Researcher: The target is thiamine pyrophosphokinase from Mytilus.

Target sequence: MAQLLEPLRILESNNSKCIIVMLNRPLYPDMKLIRFLWNKSVFKLSVDGGTNELYDNLSQNDECYIPDLISGDFDSLRPGVKEFFENKGVEIVSTPDQNYTDFTKALQLLAENMKLIKMNASCVIVLGAFGGRLDQIFANIDTLFHFEFSIPIYLMSESNLAVLLKEGSYKISVKSSFRDDWCGMVPMGEPCESVSTTGLKWNLNKQRLKFGELISTSNTFESGQTESVEIETDKPLLWTMGYSQF

Starting binder: MSVLERHIAKIRERYPGFDEIVVSPDPKSDTIVIIRVIEYADGEVLVIIKYRLDLDSGKLTLY

The predicted pose of the binder on its target:
Amino acid sequence: MAQLLEPLRILESNNSKCIIVMLNRPLYPDMKLIRFLWNKSVFKLSVDGGTNELYDNLSQNDECYIPDLISGDFDSLRPGVKEFFENKGVEIVSTPDQNYTDFTKALQLLAENMKLIKMNASCVIVLGAFGGRLDQIFANIDTLFHFEFSIPIYLMSESNLAVLLKEGSYKISVKSSFRDDWCGMVPMGEPCESVSTTGLKWNLNKQRLKFGELISTSNTFESGQTESVEIETDKPLLWTMGYSQF
Amino acid sequence: MSVLERHIAKIRERYPGFDEIVVSPDPKSDTIVIIRVIEYADGEVLVIIKYRLDLDSGKLTLY
Repeated sequence: MAQLLEPLRILESNNSKCIIVMLNRPLYPDMKLIRFLWNKSVFKLSVDGGTNELYDNLSQNDECYIPDLISGDFDSLRPGVKEFFENKGVEIVSTPDQNYTDFTKALQLLAENMKLIKMNASCVIVLGAFGGRLDQIFANIDTLFHFEFSIPIYLMSESNLAVLLKEGSYKISVKSSFRDDWCGMVPMGEPCESVSTTGLKWNLNKQRLKFGELISTSNTFESGQTESVEIETDKPLLWTMGYSQF
Repeated sequence: MSVLERHIAKIRERYPGFDEIVVSPDPKSDTIVIIRVIEYADGEVLVIIKYRLDLDSGKLTLY
């Protein structure tokens, strides 16, 4: 059976809720997306220096946006910011293991807490995953390979959304007023020996995708009326698409 | 206790709430096993965490 993904539903529906993981590269200068998602989140984890950005931009106004959990090795978390959230009763968890990134360690903590959280979340939204150092962007994508949650994990920036499709069949809902015209499929791990699609302008039919041979970038939807894209892949495949911030 | 058994015990200590640990061989290597740590809720998979264990070196890494 194909797995249904609705990457833009969190932007469309008042009833959709999410989990936020806020990394160290927040979407500035426009805080509208972060404020919107914060109000739709049932659990909020801020990671290291991303906590400073939360404090500087969200907590200093007349509203106080408090995370549920702060994690990291705290190299970049300012002591005054740490103290502020400690005084609010926020749980702070040190993740000193140097074998993994702060994002990987944050997802380990989230995995440990998933049963206890008992949430109506439809997805995990990772903010600040794209931007700054290119090697960190690749590291954030690499992290997705290690985890499979019952809800999808979306990496989001100001105009980009990505999700790692594991081996299998997927139906991706793309009907949304926020949708941009472009999408892509990138074989970030092993080569995909057989990728098949419907709903795209340039569909694949049991097509091999491999860096240095062929990847699918600058693809688009079959028409403005396209409601879904179907993808079957034999190896993990990164789906990426554009969206408009509101 | 074998290398595998020691690492399974460590995984159980880290994730005491997980329901199942599944070990399978890597089809491409005689010395590699893949370890899936699985938690269920309401009869459905809630979380899977994957590890790779090299039986020769004893190295355990996220996979």

Modeller: All structures here are modelled, and every effect on binding is a prediction drawn from them rather than a measurement.

Researcher: What happens on changing the binder's Ile48 to His, in its third strand?

Modeller: Predicted binding is essentially unchanged. Isoleucine pairs backbone to backbone with the target's Glu148 and rests against it. Histidine keeps the pairing and swaps the packing for another hydrogen bond. Elsewhere, binder Leu46 reaches target Lys118, while binder Asp19 loses its salt bridge to target Lys115. The starting design remains the current lead.

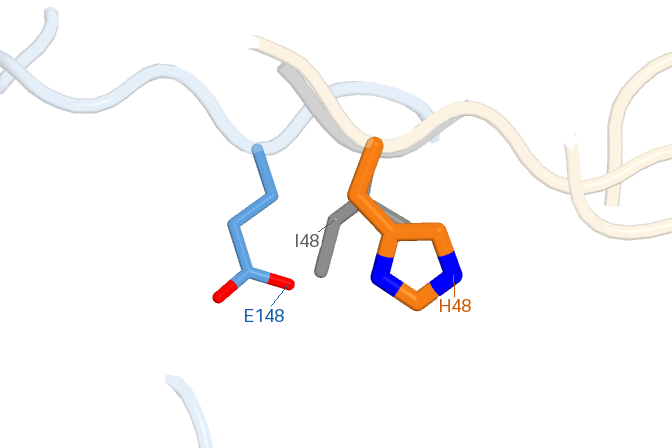
Ile48 to His beside Glu148, with the old side chain gray, the new one orange and the target blue. Each close-up shows one of several predicted models, with close polar atoms joined by dashes; some don't hold up in repeat predictions, and the text doesn't count them.

Researcher: And Lys50 to Asp, along the same strand?

Modeller: That mutant is predicted to bind worse and is dropped. Lys50 makes a backbone hydrogen bond with the target's His146, but with aspartate the binder cannot be placed reliably. Aspartate reverses the charge and favors strands poorly, either of which might disturb the pairing.

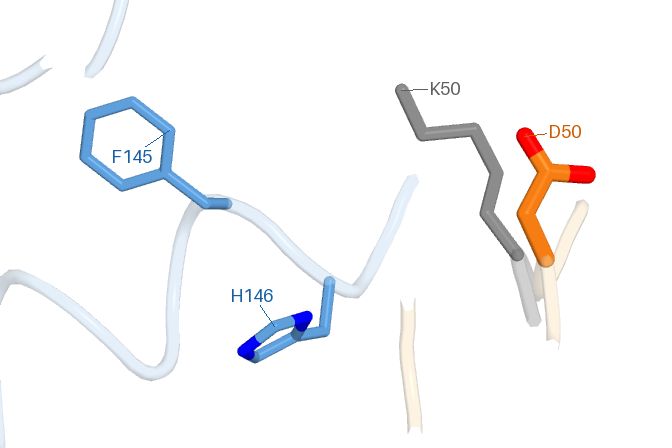
Lys50 to Asp, with target Phe145 and His146.

Researcher: What about Leu46 to Ile, Ile48 to Tyr and Leu60 to Val together?

Modeller: Computed binding goes down sharply, so none is kept. Leu46 normally lies against the target's Met114 and Lys115 and pairs with its Ser150, Ile48 pairs with Glu148, and Leu60, in the fourth strand, only grazes target Tyr100. The mutant has no dependable docked position, and no single change can be blamed.

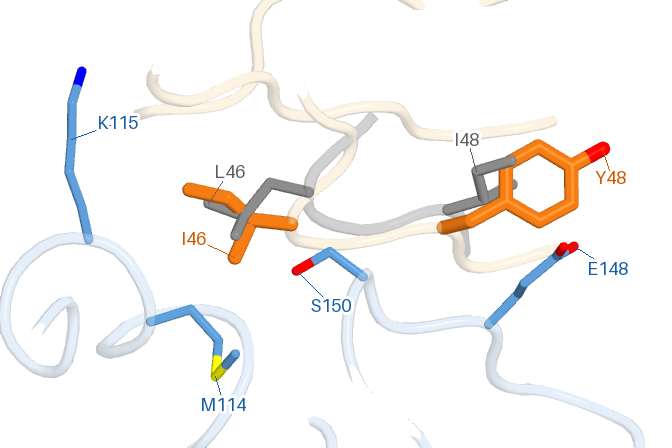
Leu46 to Ile and Ile48 to Tyr, with target Met114, Lys115, Glu148 and Ser150.

Researcher: How does Leu60 to Lys fare alone?

Modeller: It is expected to be a far weaker binder and is discarded. Again, the binder's placement is uncertain. Leucine's faint contact with target Tyr100 hardly explains this. Perhaps it supports the binder's own fold, where a charge would be unwelcome.

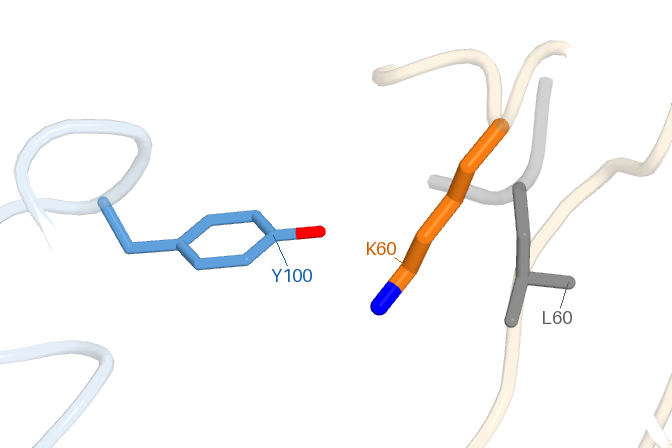
Leu60 to Lys near target Tyr100, with the mutant laid onto the earlier design's pose.

Researcher: What does Glu39 to Leu do in the second strand?

Modeller: Predicted binding is improved, making this the current lead. Glutamate both packs against the target's Lys115 and forms a salt bridge with it, whereas leucine only packs. Lysine has a long hydrocarbon stem, and covering it may be worth more than an exposed charge pair.

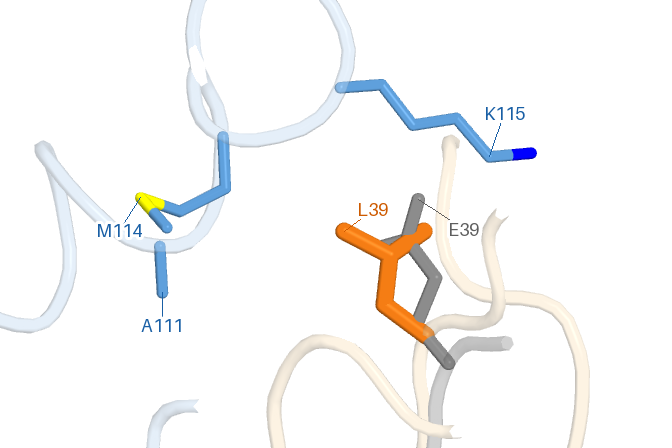
Glu39 to Leu, with target Ala111, Met114 and Lys115.

Researcher: Suppose we add Arg14 to His, Gly17 to Asn and Tyr40 to Leu?

Modeller: Computed binding stays about level, so the current lead stands. In the binder's helix, histidine gives up arginine's salt bridge to target Glu112 and merely brushes it and Gln108. Loop residue 17 remains peripheral, while residue 40, in the second strand, gains a backbone hydrogen bond to target Lys115. Losses and gains may cancel.

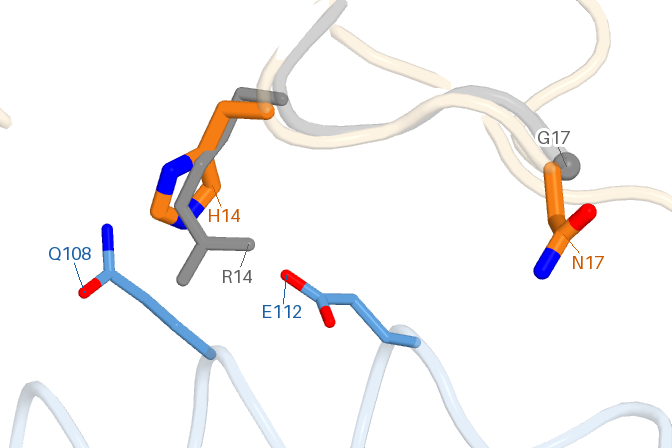
Arg14 to His and Gly17 to Asn, with target Gln108 and Glu112.

Researcher: And Tyr40 to Gln with Leu62 to Ile?

Modeller: The pair is predicted to bind worse and is set aside. Gln40 also gains the backbone bond to target Lys115. In the fourth strand, Ile62 still touches the target's Tyr100 and His146 and trades Gln108 for Thr104 and Phe147, but lacks leucine's backbone hydrogen bond to Tyr100. That loss is a plausible cause, though it isn't isolated.

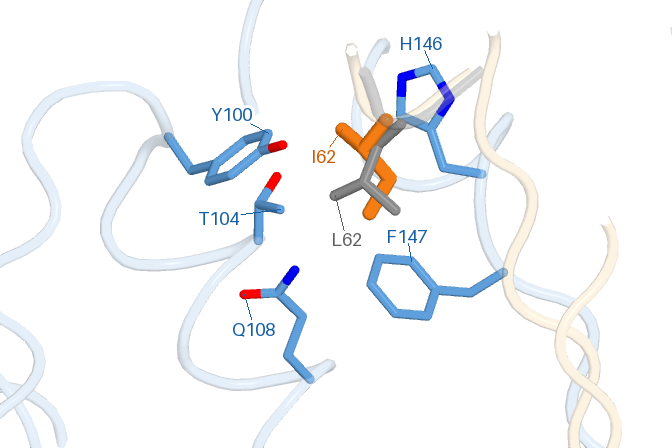
Leu62 to Ile, with target Tyr100, Thr104, Gln108, His146 and Phe147.

Researcher: How about Arg14 to Tyr, Leu39 to Met and Leu60 to Ala?

Modeller: Predicted binding is reduced, and the current lead stays. Met39 touches target Glu112 as well as Lys115, but Tyr14 cannot make arginine's salt bridge to Glu112, and binder Tyr15 loses its packing there. Ala60 still skims target Tyr100. Either the loosened hold on Glu112 or the smaller residue at 60 could contribute.

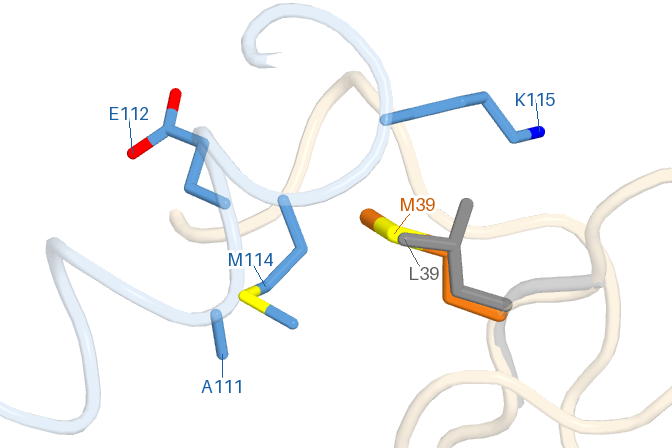
Leu39 to Met, with target Ala111, Glu112, Met114 and Lys115.

Researcher: What comes of Tyr51 to Asn, in the third strand?

Modeller: Computed binding goes up, and this becomes the current lead. Tyrosine hydrogen-bonds to the target's Gln108, while asparagine makes no lasting contact. However, binder Phe18 now packs against target Glu112, so removing the bulky ring may let the neighboring surfaces settle together.

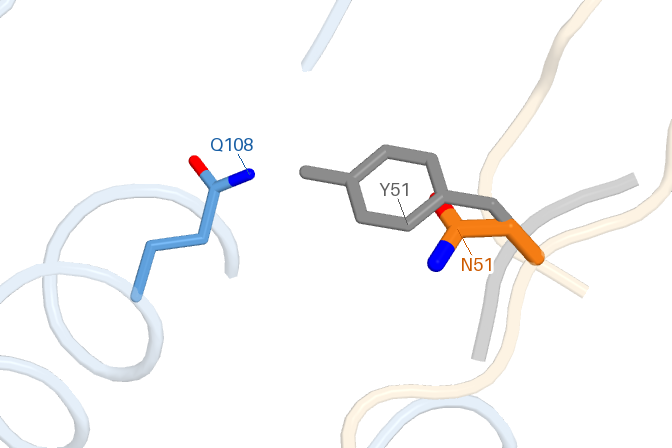
Tyr51 to Asn, with target Gln108.

Researcher: And Leu46 to Val?

Modeller: This mutant is expected to be a weaker binder, so leucine stays. Valine preserves the backbone pairing with target Ser150 and leans on that residue, but no longer reaches Met114 or Lys115. It seems too short to cover their nonpolar surfaces.

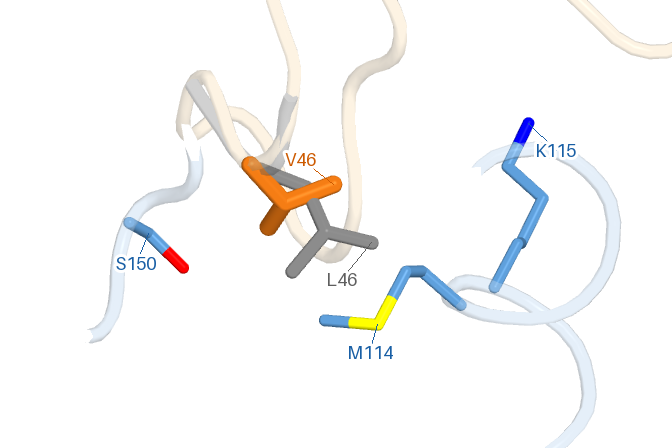
Leu46 to Val, with target Met114, Lys115 and Ser150.

Researcher: What about Tyr40 to Leu, Ala41 to Glu and Val45 to Pro?

Modeller: Together they are predicted to bind better, and all enter the current lead. The contacts don't show why. Residue 40 has its backbone bond to target Lys115 both before and after, its strand neighbor 41 makes no persistent contact, and residue 45 only grazes target Ser150. Proline might stiffen the approach to the third strand, but that is a guess.

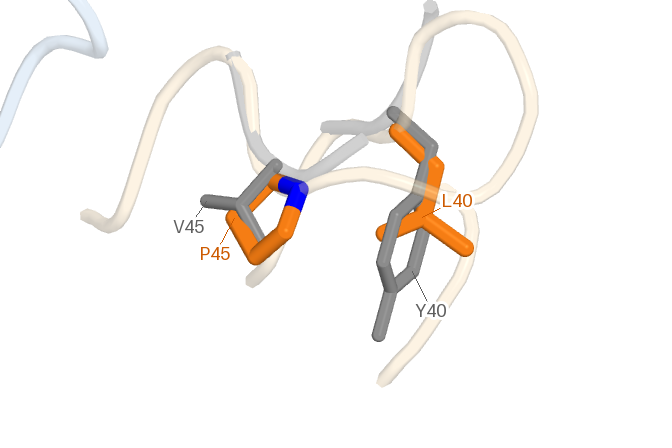
Tyr40 to Leu and Val45 to Pro, with no target residue close enough to draw.

Researcher: Does Arg52 to Gln matter, in the third strand?

Modeller: Computed binding goes down, so arginine is retained. Neither side chain holds on to the target, yet the backbone hydrogen bond from binder Tyr63 moves from target His146 to Gln108. Arginine may help position the binder's tail.

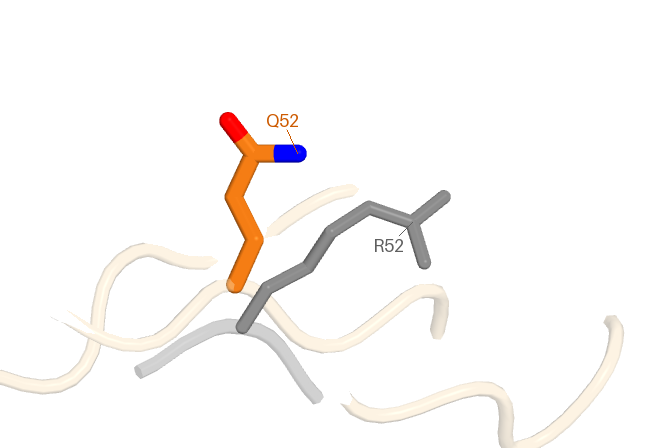
Arg52 to Gln, with no target residue near enough to show.

Researcher: What if we combine Leu40 to Tyr, Glu41 to Ala and Ser57 to Asp?

Modeller: Predicted binding is reduced, leaving the current lead in place. Residue 40 loses its backbone bond to target Lys115, and binder Leu46 slips off target Lys118. Residue 41 and loop residue 57 stay out of steady contact. This hints that Leu40 or Glu41 helps, but Asp57 could also be responsible.

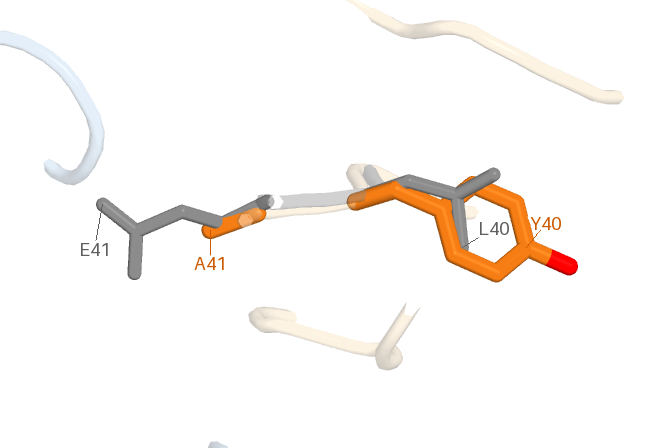
Leu40 to Tyr and Glu41 to Ala, with no target residue within drawing range.

Researcher: And Tyr63 to Asn, at the binder's tip?

Modeller: It is predicted to bind worse, so tyrosine stays. Both residues make the backbone hydrogen bond to target His146, which leaves the drop unexplained by contacts. The ring may steady the end of the chain.

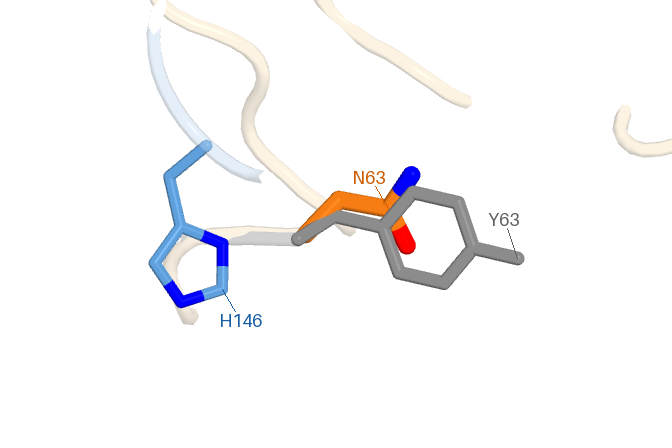
Tyr63 to Asn, with target His146.

Researcher: How do Ile11 to Leu and Thr61 to Gln fare?

Modeller: The mutant is expected to be a stronger binder and takes over as the current lead. Residue 11, in the helix, has no stable target contact either way, and residue 61, in the fourth strand, still only brushes target Tyr100. Leucine suits helices better than isoleucine, but neither change can be credited alone.

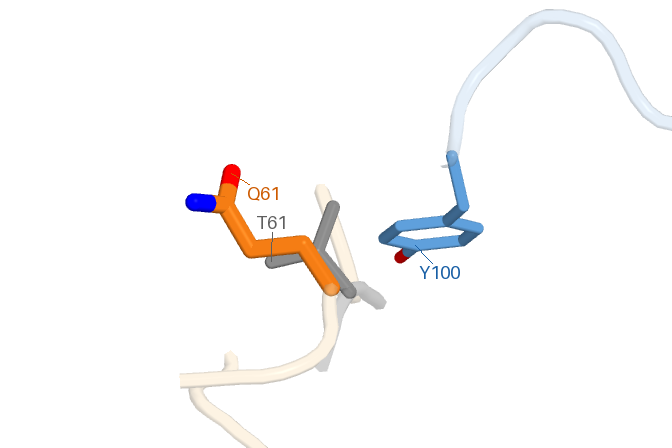
Thr61 to Gln, with target Tyr100.

Researcher: What about Ser2 to Thr, in the opening loop?

Modeller: Predicted binding is about the same, and serine is kept. Both are small polar residues, and neither engages the target.

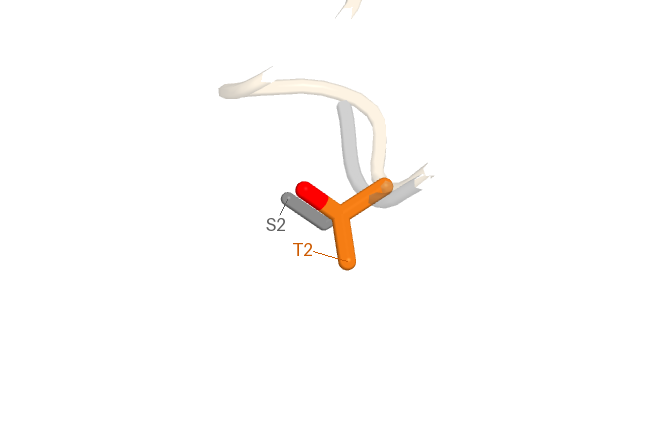
Ser2 to Thr, with no target residue close enough to appear.

Researcher: Which design comes out best overall?

Modeller: The current lead, carrying Ile11 to Leu, Glu39 to Leu, Tyr40 to Leu, Ala41 to Glu, Val45 to Pro, Tyr51 to Asn and Thr61 to Gln. It is predicted to bind far better than the start, with a confidently modelled interface.

Its sequence is: MSVLERHIAKLRERYPGFDEIVVSPDPKSDTIVIIRVILLEDGEPLVIIKNRLDLDSGKLQLY

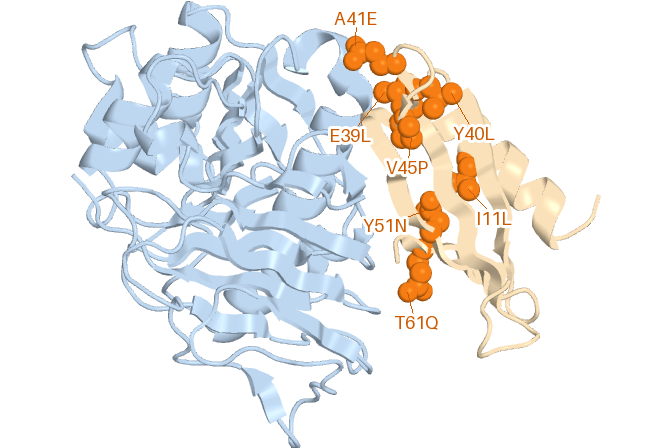
The whole final complex, with the target pale blue, the binder pale orange and side chains that differ from the start as orange spheres.

Researcher: So what does this target want from a binder?

Modeller: The predictions favor a strand whose backbone pairs with the target, through binder Leu46, Ile48 and Lys50 opposite Ser150, Glu148 and His146. Position 48 also accepts histidine. Nonpolar side chains fill in alongside: binder Val47 and Ile49 cover target Ala111, Met114, Phe147 and Phe149, while leucines at 39 and 46 lie against Lys115, with Leu46 also reaching Met114 and Lys118.

Around this core, binder Tyr15 and Phe18 pack against target Glu112, and Tyr15 hydrogen-bonds to Gln108. The backbones of binder Leu40, Leu62 and Tyr63 bond to target Lys115, Tyr100 and His146, respectively. Binder Arg14 and Lys28 form salt bridges with target Glu112 and Glu190, though polar contacts aren't always worth keeping: the predictions prefer leucine to glutamate at 39 and asparagine to tyrosine at 51.

They disfavor shortening Leu46 to valine, aspartate at 50, asparagine at 63 and especially lysine at 60. Leu60 and Arg52 make little direct contact, yet both appear worth preserving, possibly because they hold the binder in shape.